# Reading a nanobody interface on a DUF2442 domain

A phenylalanine sat on a strand of the target, just ahead of a run of aspartates and glutamates, so that a binder met an aromatic ring and negative charge side by side. The target was a DUF2442 domain-containing protein from an unclassified Spirosoma, and the binder was a 115-residue nanobody. All structures and binding outcomes described here came from computation, and none was measured.

Target sequence: MAALPTFKGVFFQADQVGFELSDGRTILIPLSWSKPLAAATPKQRTSFEITELNVFWDELDEIIGVENLLYGRHLFL

Starting nanobody: QVQLVESGGGLVQAGGSLRLSCAASGFTSSIRLTAWYRQAPGKEREWVAAIFSRRGTKKYADSVKGRFTISRDNAKNTVYLQMNSLKPEDTAVYYCYVLAGGSYWGQGTQVTVSA

Here is the predicted structure of the unmutated complex.
Amino acid sequence: MAALPTFKGVFFQADQVGFELSDGRTILIPLSWSKPLAAATPKQRTSFEITELNVFWDELDEIIGVENLLYGRHLFL
Amino acid sequence: QVQLVESGGGLVQAGGSLRLSCAASGFTSSIRLTAWYRQAPGKEREWVAAIFSRRGTKKYADSVKGRFTISRDNAKNTVYLQMNSLKPEDTAVYYCYVLAGGSYWGQGTQVTVSA
């Protein structure tokens, strides 16, 4: 089993959030998959912290994990 | 030194209940989120429940909604997982996870649910 890729960047466009990964992939998902992100202001959306395997929005109580983004049915952890 | 100590696992009959505890100590960074994961023999680890520290938001995997409840006792710096209406498919090692400036995992506690 290869090691999980890590998060390198996060960006927002239209009704989507994009995740740039260390293996060169970019994953786009609808903002509507996260109620907190969908309801957030642009400033709140861009106020995140990247750890290697997670993107965390402290103000929104939202976290998206790279494993769950790629393989899980839930977007958090 | 950081410690996460799980407890409360055991053997229980289907339909029964258990309460797991995760006591956290030694953290120098604020705990942002505490979660429970589980891993059954021969299966991938799966997320079960989480509680966010800032507002106390709780999230649950679909397989446990309505049966499991996560809660936090701030005075004891301990997070609990109340597991009700247990089923044999809940049999697993349950791990505490903490996000606090980094990722931290407990050693796990065994839960075995007999038919």

Residues are numbered sequentially along each chain, without an antibody numbering scheme.

In the starting model, that phenylalanine, target F56, was touched by binder R32 in CDR1, F52 in CDR2 and L99 in CDR3. The CDR2 residues R54, R55, T57 and K59 faced the target's acidic stretch of D58, E59, D61 and E62. In the framework, R45 paired with target E67, and W47 lay against target H74 and L77. Each variant was built on the running best, initially this design, and compared with it. All mutations were in the binder.

## R32D

The model reported impaired binding for R32D. In CDR1, R32 had formed a salt bridge with target E49 and rested against target F56. The variant could not be docked with confidence, so its contacts were unknown. Plausibly, a short, negative side chain was repelled by the acidic surroundings and offered the ring less surface. The mutation was dropped.

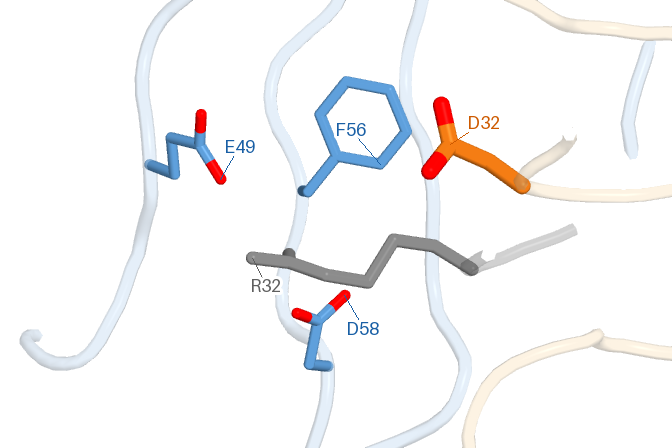
R32D near target E49, F56 and D58, with the old side chain in gray, the new one in orange and target residues in blue. These views use one predicted model apiece and draw its polar contacts as dashes; the description keeps to bonds found in a majority of the models.

## T57D

T57D left predicted affinity about level. T57, in CDR2, had packed against target D61 and hydrogen-bonded to it. Aspartate kept the packing and made a backbone hydrogen bond, but brought two negative charges close together. Binder R55 also gained a backbone bond to D61, while W47 left target H74. The new bonds may have offset the repulsion, and the starting design stayed in place.

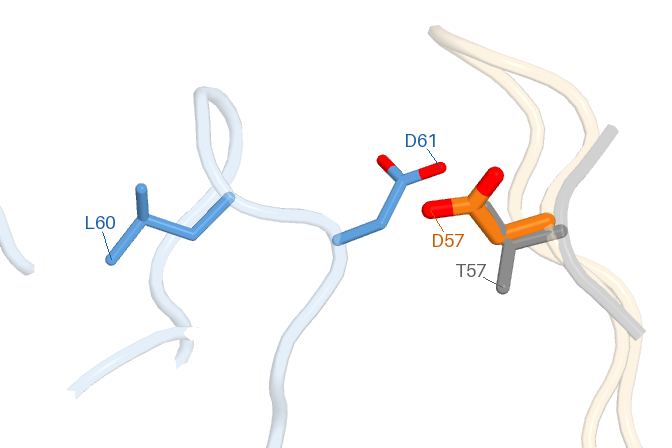
T57D beside target L60 and D61.

## F52W

With F52W, the binder's predicted hold on the target loosened. F52 had reached from CDR2 to target F56, D61, E62 and I63. Tryptophan is also aromatic, yet the variant yielded no reliable pose. Its larger ring system may have fitted the space poorly, and phenylalanine was retained.

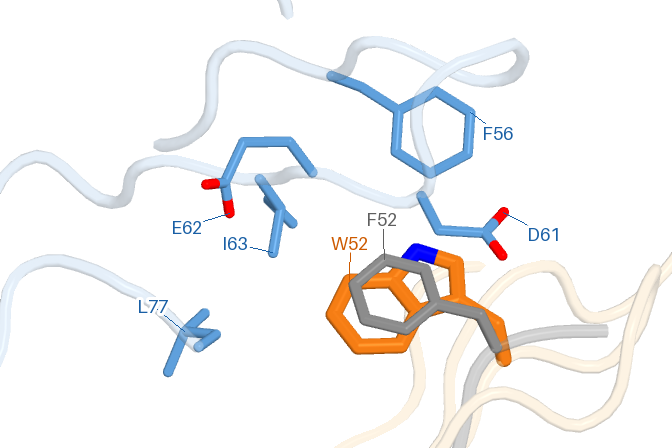
F52W among target F56, D61, E62, I63 and L77.

## L33M/K58Q

The L33M/K58Q variant seemed, in the model, to have about the same affinity as the running best. L33 in CDR1 had only grazed target I63 and L77, and methionine grazed just I63. Position 58 in CDR2 made no lasting contact as either lysine or glutamine. Nearby, binder K59 gained a hydrogen bond to the backbone of target D61, and R54 stopped packing on target D58. Both mutated positions appeared peripheral, and neither mutation was kept.

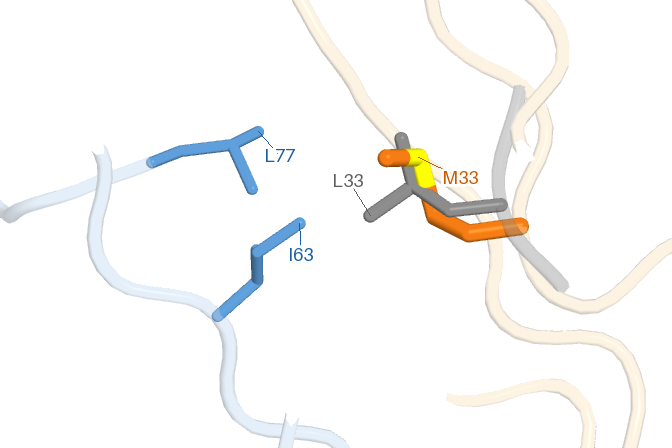
L33M near target I63 and L77.

## F52D/T57K

The computed affinity of F52D/T57K sank below that of the running best. The pair replaced the ring lying on target F56 and I63 and the threonine bonded to target D61, and no trustworthy pose emerged. A lysine could in principle pair with D61, whereas an aspartate at 52 would put negative charge beside D61 and E62. The two effects could not be separated, and the variant was discarded.

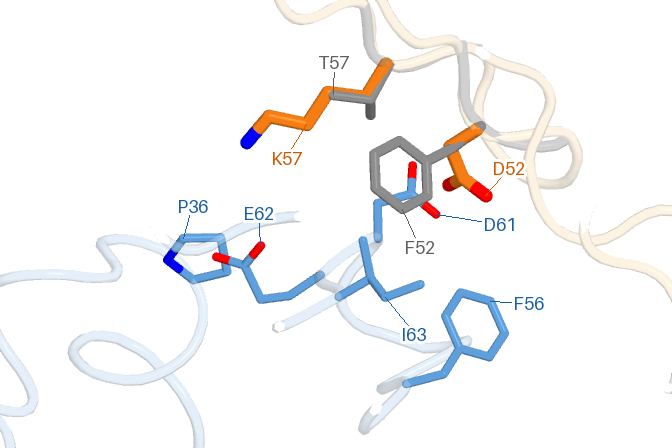
F52D/T57K laid onto the earlier design's pose, with target P36, F56, D61, E62 and I63.

## R55K

Per the model, R55K moved binding neither up nor down. Like the arginine, this CDR2 lysine packed on target D61 and hydrogen-bonded to the backbone of target E59. The salt bridge to D61 disappeared, but both K55 and T57 gained backbone hydrogen bonds to that residue. Another long, basic side chain apparently served equally well. Arginine stayed.

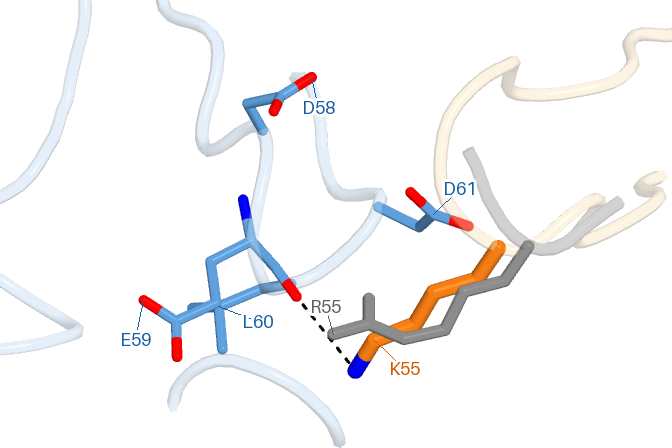
R55K alongside target D58, E59, L60 and D61.

## L99Y

The prediction for L99Y was essentially unaltered binding. Leucine in CDR3 had packed on target F56, and tyrosine covered both F56 and I63. Binder T57 added a backbone bond to target D61, but W47 lost touch with target L77. The larger side chain may have gained in one place what it cost in another, and it was not adopted.

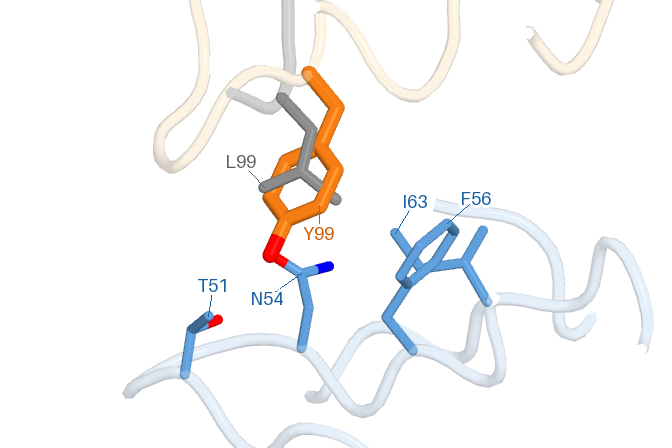
L99Y with target T51, N54, F56 and I63.

## R32K/R54K

R32K/R54K brought a gain in predicted affinity. K32 still lay against target F56, but its salt bridge went to target D58, where the arginine's had gone to E49. In CDR2, R54 had packed on D58 and E59 and paired with D58, whereas K54 paired with E59. Binder R55 added a salt bridge to E59 and a hydrogen bond to the backbone of D58.

The net charge was unchanged, so the benefit probably came from a better arrangement of positive groups around the acidic loop. Neither mutation was tested alone. Both were carried forward in the new running best.

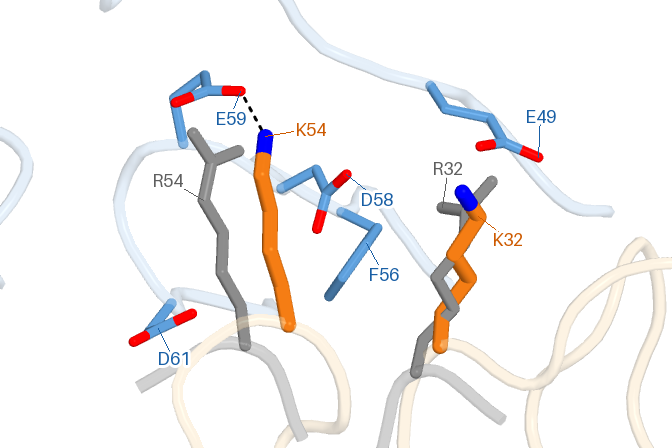
R32K/R54K with target E49, F56, D58, E59 and D61.

## Y97R/L99P

After Y97R/L99P in CDR3, the modelled grip on the target was looser. Y97 had hydrogen-bonded to target N54, while arginine bonded to the backbone of target L77. Proline kept the contact of L99 with target F56 and added I63.

Elsewhere, binder K32 gained a salt bridge to target E49, but F52 came off target F56, and R55 lost its bond to the D58 backbone and its salt bridge to D61. Proline restricts the backbone and may have shifted the binder, although the arginine could also have been responsible. Neither was kept.

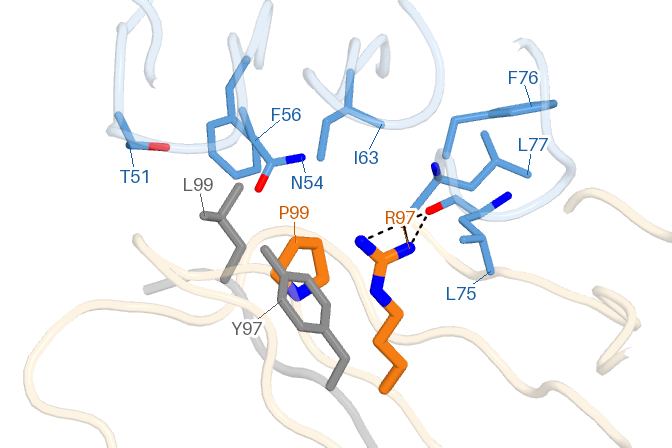
Y97R/L99P with target T51, N54, F56, I63, L75, F76 and L77.

## L33M/R55S

The predicted affinity of L33M/R55S appeared lower than that of the running best. L33, which now packed on target F76, gave way to a methionine on target I63 and L77. R55 had formed salt bridges with target E59 and D61 and hydrogen bonds to the backbone of D58 and E59. Serine managed only a hydrogen bond to D61. Binder K54 also lost its pairing with E59, and F52 its contact with E62.

Since L33M had been tolerated in an earlier pair, the short, uncharged serine was the likelier cause, though it was not isolated. The running best stood.

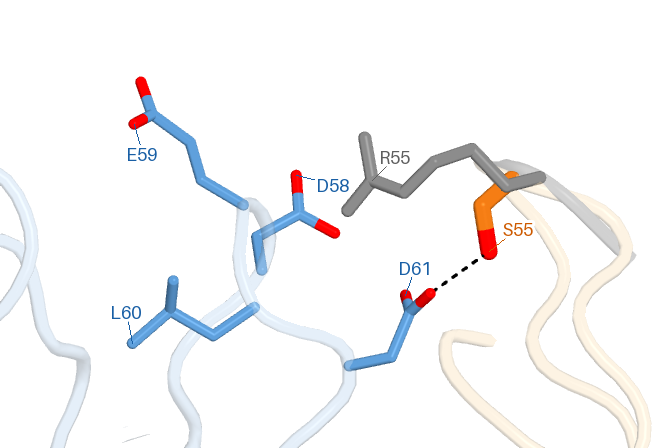
R55S beside target D58, E59, L60 and D61.

## S103T

S103T raised computed affinity far above the running best. The CDR3 serine had only brushed target N54, and threonine had no persistent contact at all. The differences lay elsewhere: binder Y37 and Y97 now packed on target L77, while framework E44 came near the like-charged target E67.

The branched threonine may have steadied CDR3 in a way that helped the tyrosines reach L77, but its own contacts did not explain so large a gain. The variant became the running best.

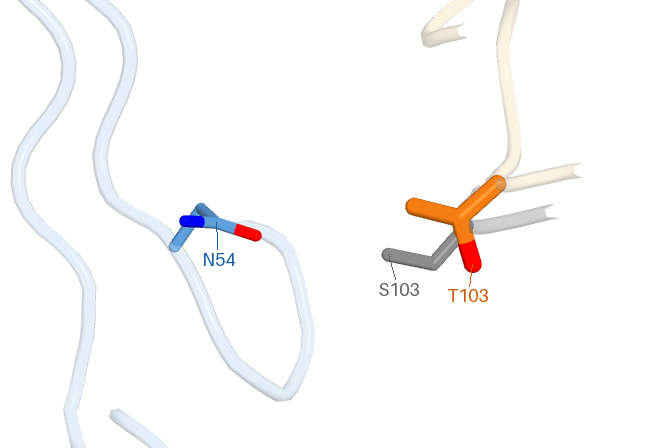
S103T near target N54.

## F52W/Y97P

Per the model, F52W/Y97P sent binding sharply downward. F52 had by now added target F76 to its partners F56, D61, E62 and I63. Tryptophan lost E62 and F76, and binder K59 also left F76. Proline at 97 still touched target L77, as tyrosine had. New contacts, from binder L33 to target I63 and from binder E44 to target R73, evidently did not compensate.

Tryptophan had already fared poorly alone, but proline may have added backbone strain of its own. Both were rejected.

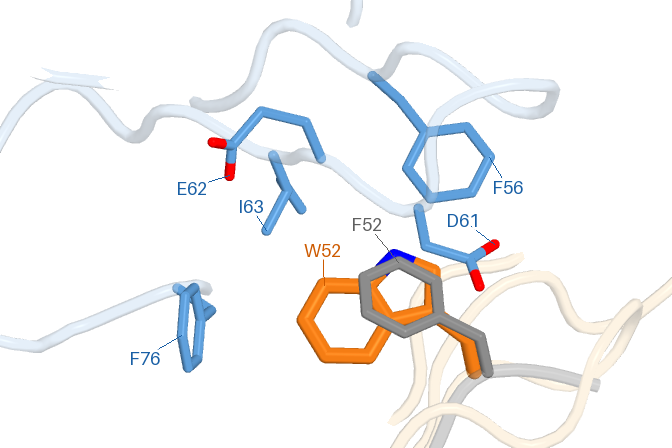
F52W among target F56, D61, E62, I63 and F76.

## T57I

The model gave greatly impaired binding for T57I. Isoleucine still packed on target D61 but had no hydroxyl with which to bond to it. Binder Y37 and Y97 came away from target L77, while K59 gained a salt bridge to target E62 and a bond to the D61 backbone.

Aspartate had been tolerated here in the starting design and had retained a hydrogen bond to D61. Together, the results suggested that this position needed a polar link to D61 beyond simple packing. Threonine was kept.

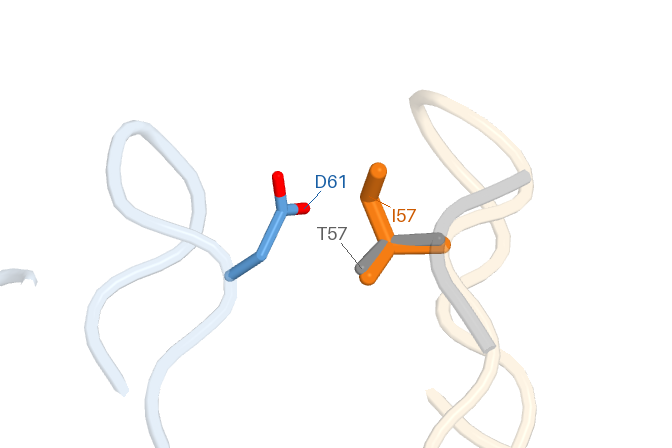
T57I against target D61.

## F52E

F52E caused a large loss of predicted affinity, and the variant could not be placed reliably on the target. Glutamate removed the ring that had contacted target F56, I63 and F76, and would have set a negative charge near target D61 and E62. Lost packing and repulsion probably acted together. The running best was unchanged.

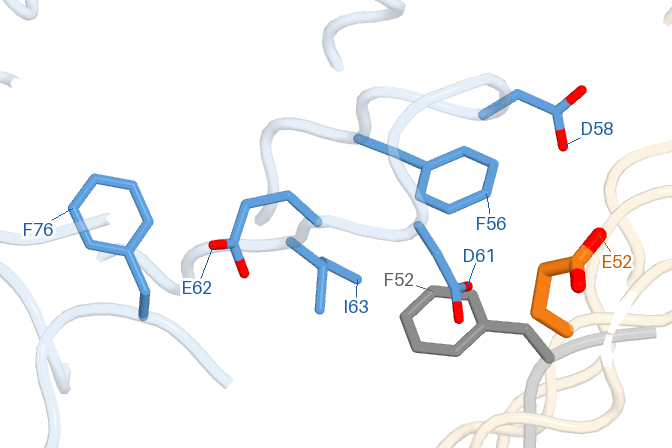
F52E with target F56, D58, D61, E62, I63 and F76.

## F52V

With F52V, the predicted hold became far looser. Of phenylalanine's partners, valine reached only target D61. Binder K54 lost its salt bridge to target E59, and R55 its bond to the E59 backbone. Binder L33, R45 and K59 picked up contacts with target I63, E67 and D61, respectively, without rescuing the variant, which was dropped.

Hydrophobic character alone was apparently insufficient. Valine seemed too small and tryptophan too large for a space that suited phenylalanine.

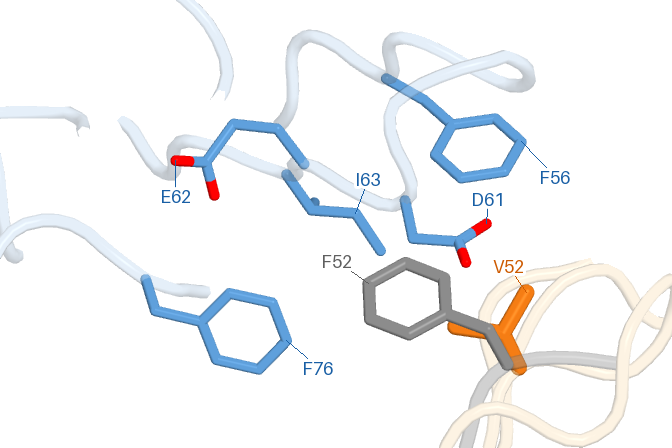
F52V among target F56, D61, E62, I63 and F76.

## T57V/Y97H

In the model, the affinity of T57V/Y97H seemed far lower than that of the running best. Valine, close to threonine in shape, packed on target D61 without the hydrogen bond. Histidine made no stable contact where Y97 had lain on target L77. Binder K59 again bonded to the D61 backbone. The result echoed T57I, but the lost tyrosine packing could also have contributed. Neither mutation was retained.

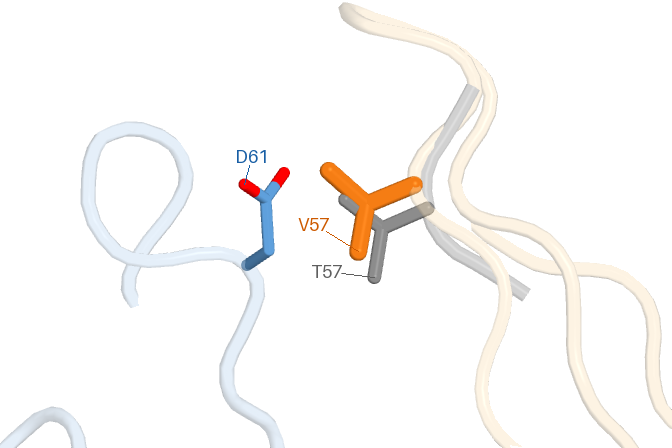
T57V against target D61.

## The resulting design

The best design overall was R32K/R54K/S103T. It was predicted to bind far better than the starting nanobody, and its interface was modelled with confidence.

Final nanobody: QVQLVESGGGLVQAGGSLRLSCAASGFTSSIKLTAWYRQAPGKEREWVAAIFSKRGTKKYADSVKGRFTISRDNAKNTVYLQMNSLKPEDTAVYYCYVLAGGTYWGQGTQVTVSA

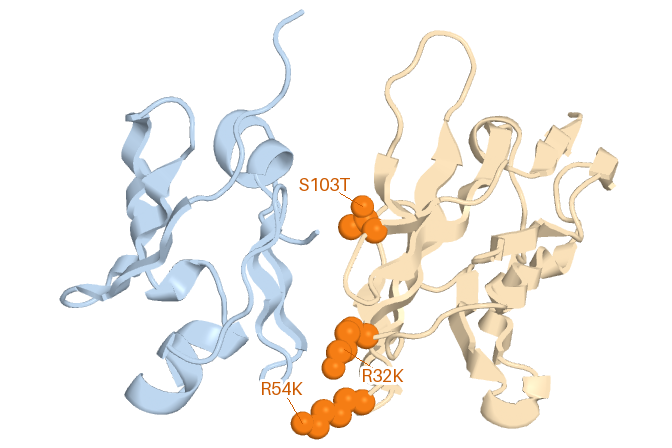
The whole final complex, with the target in pale blue, the binder in pale orange and the side chains that differ from the start as orange spheres.

## What this target wants from a binder

The predictions favored phenylalanine at binder position 52, spanning target F56, D61, E62, I63 and F76. Larger, smaller and acidic replacements all fared worse. Binder K32 and L99 also covered F56, and tyrosine was tolerated at 99.

Along the target's acidic stretch, they favored long, basic side chains: lysines at binder 32 and 54, introduced together, and arginine at 55, where lysine had also served. Position 57 appeared to need a polar residue, such as threonine, that preserved a hydrogen bond to target D61.

At the target's C-terminus, the favored design placed binder L33, Y37, W47 and Y97 against L77, and W47, A50 and K59 against F76. Threonine was favored at binder 103, apparently for an indirect reason.

The predictions argued against acidic residues at binder 32 or 52 and purely hydrophobic ones at 57. More tentatively, because these came only in pairs, they disfavored serine at 55, proline at 97 or 99, and other replacements of Y97.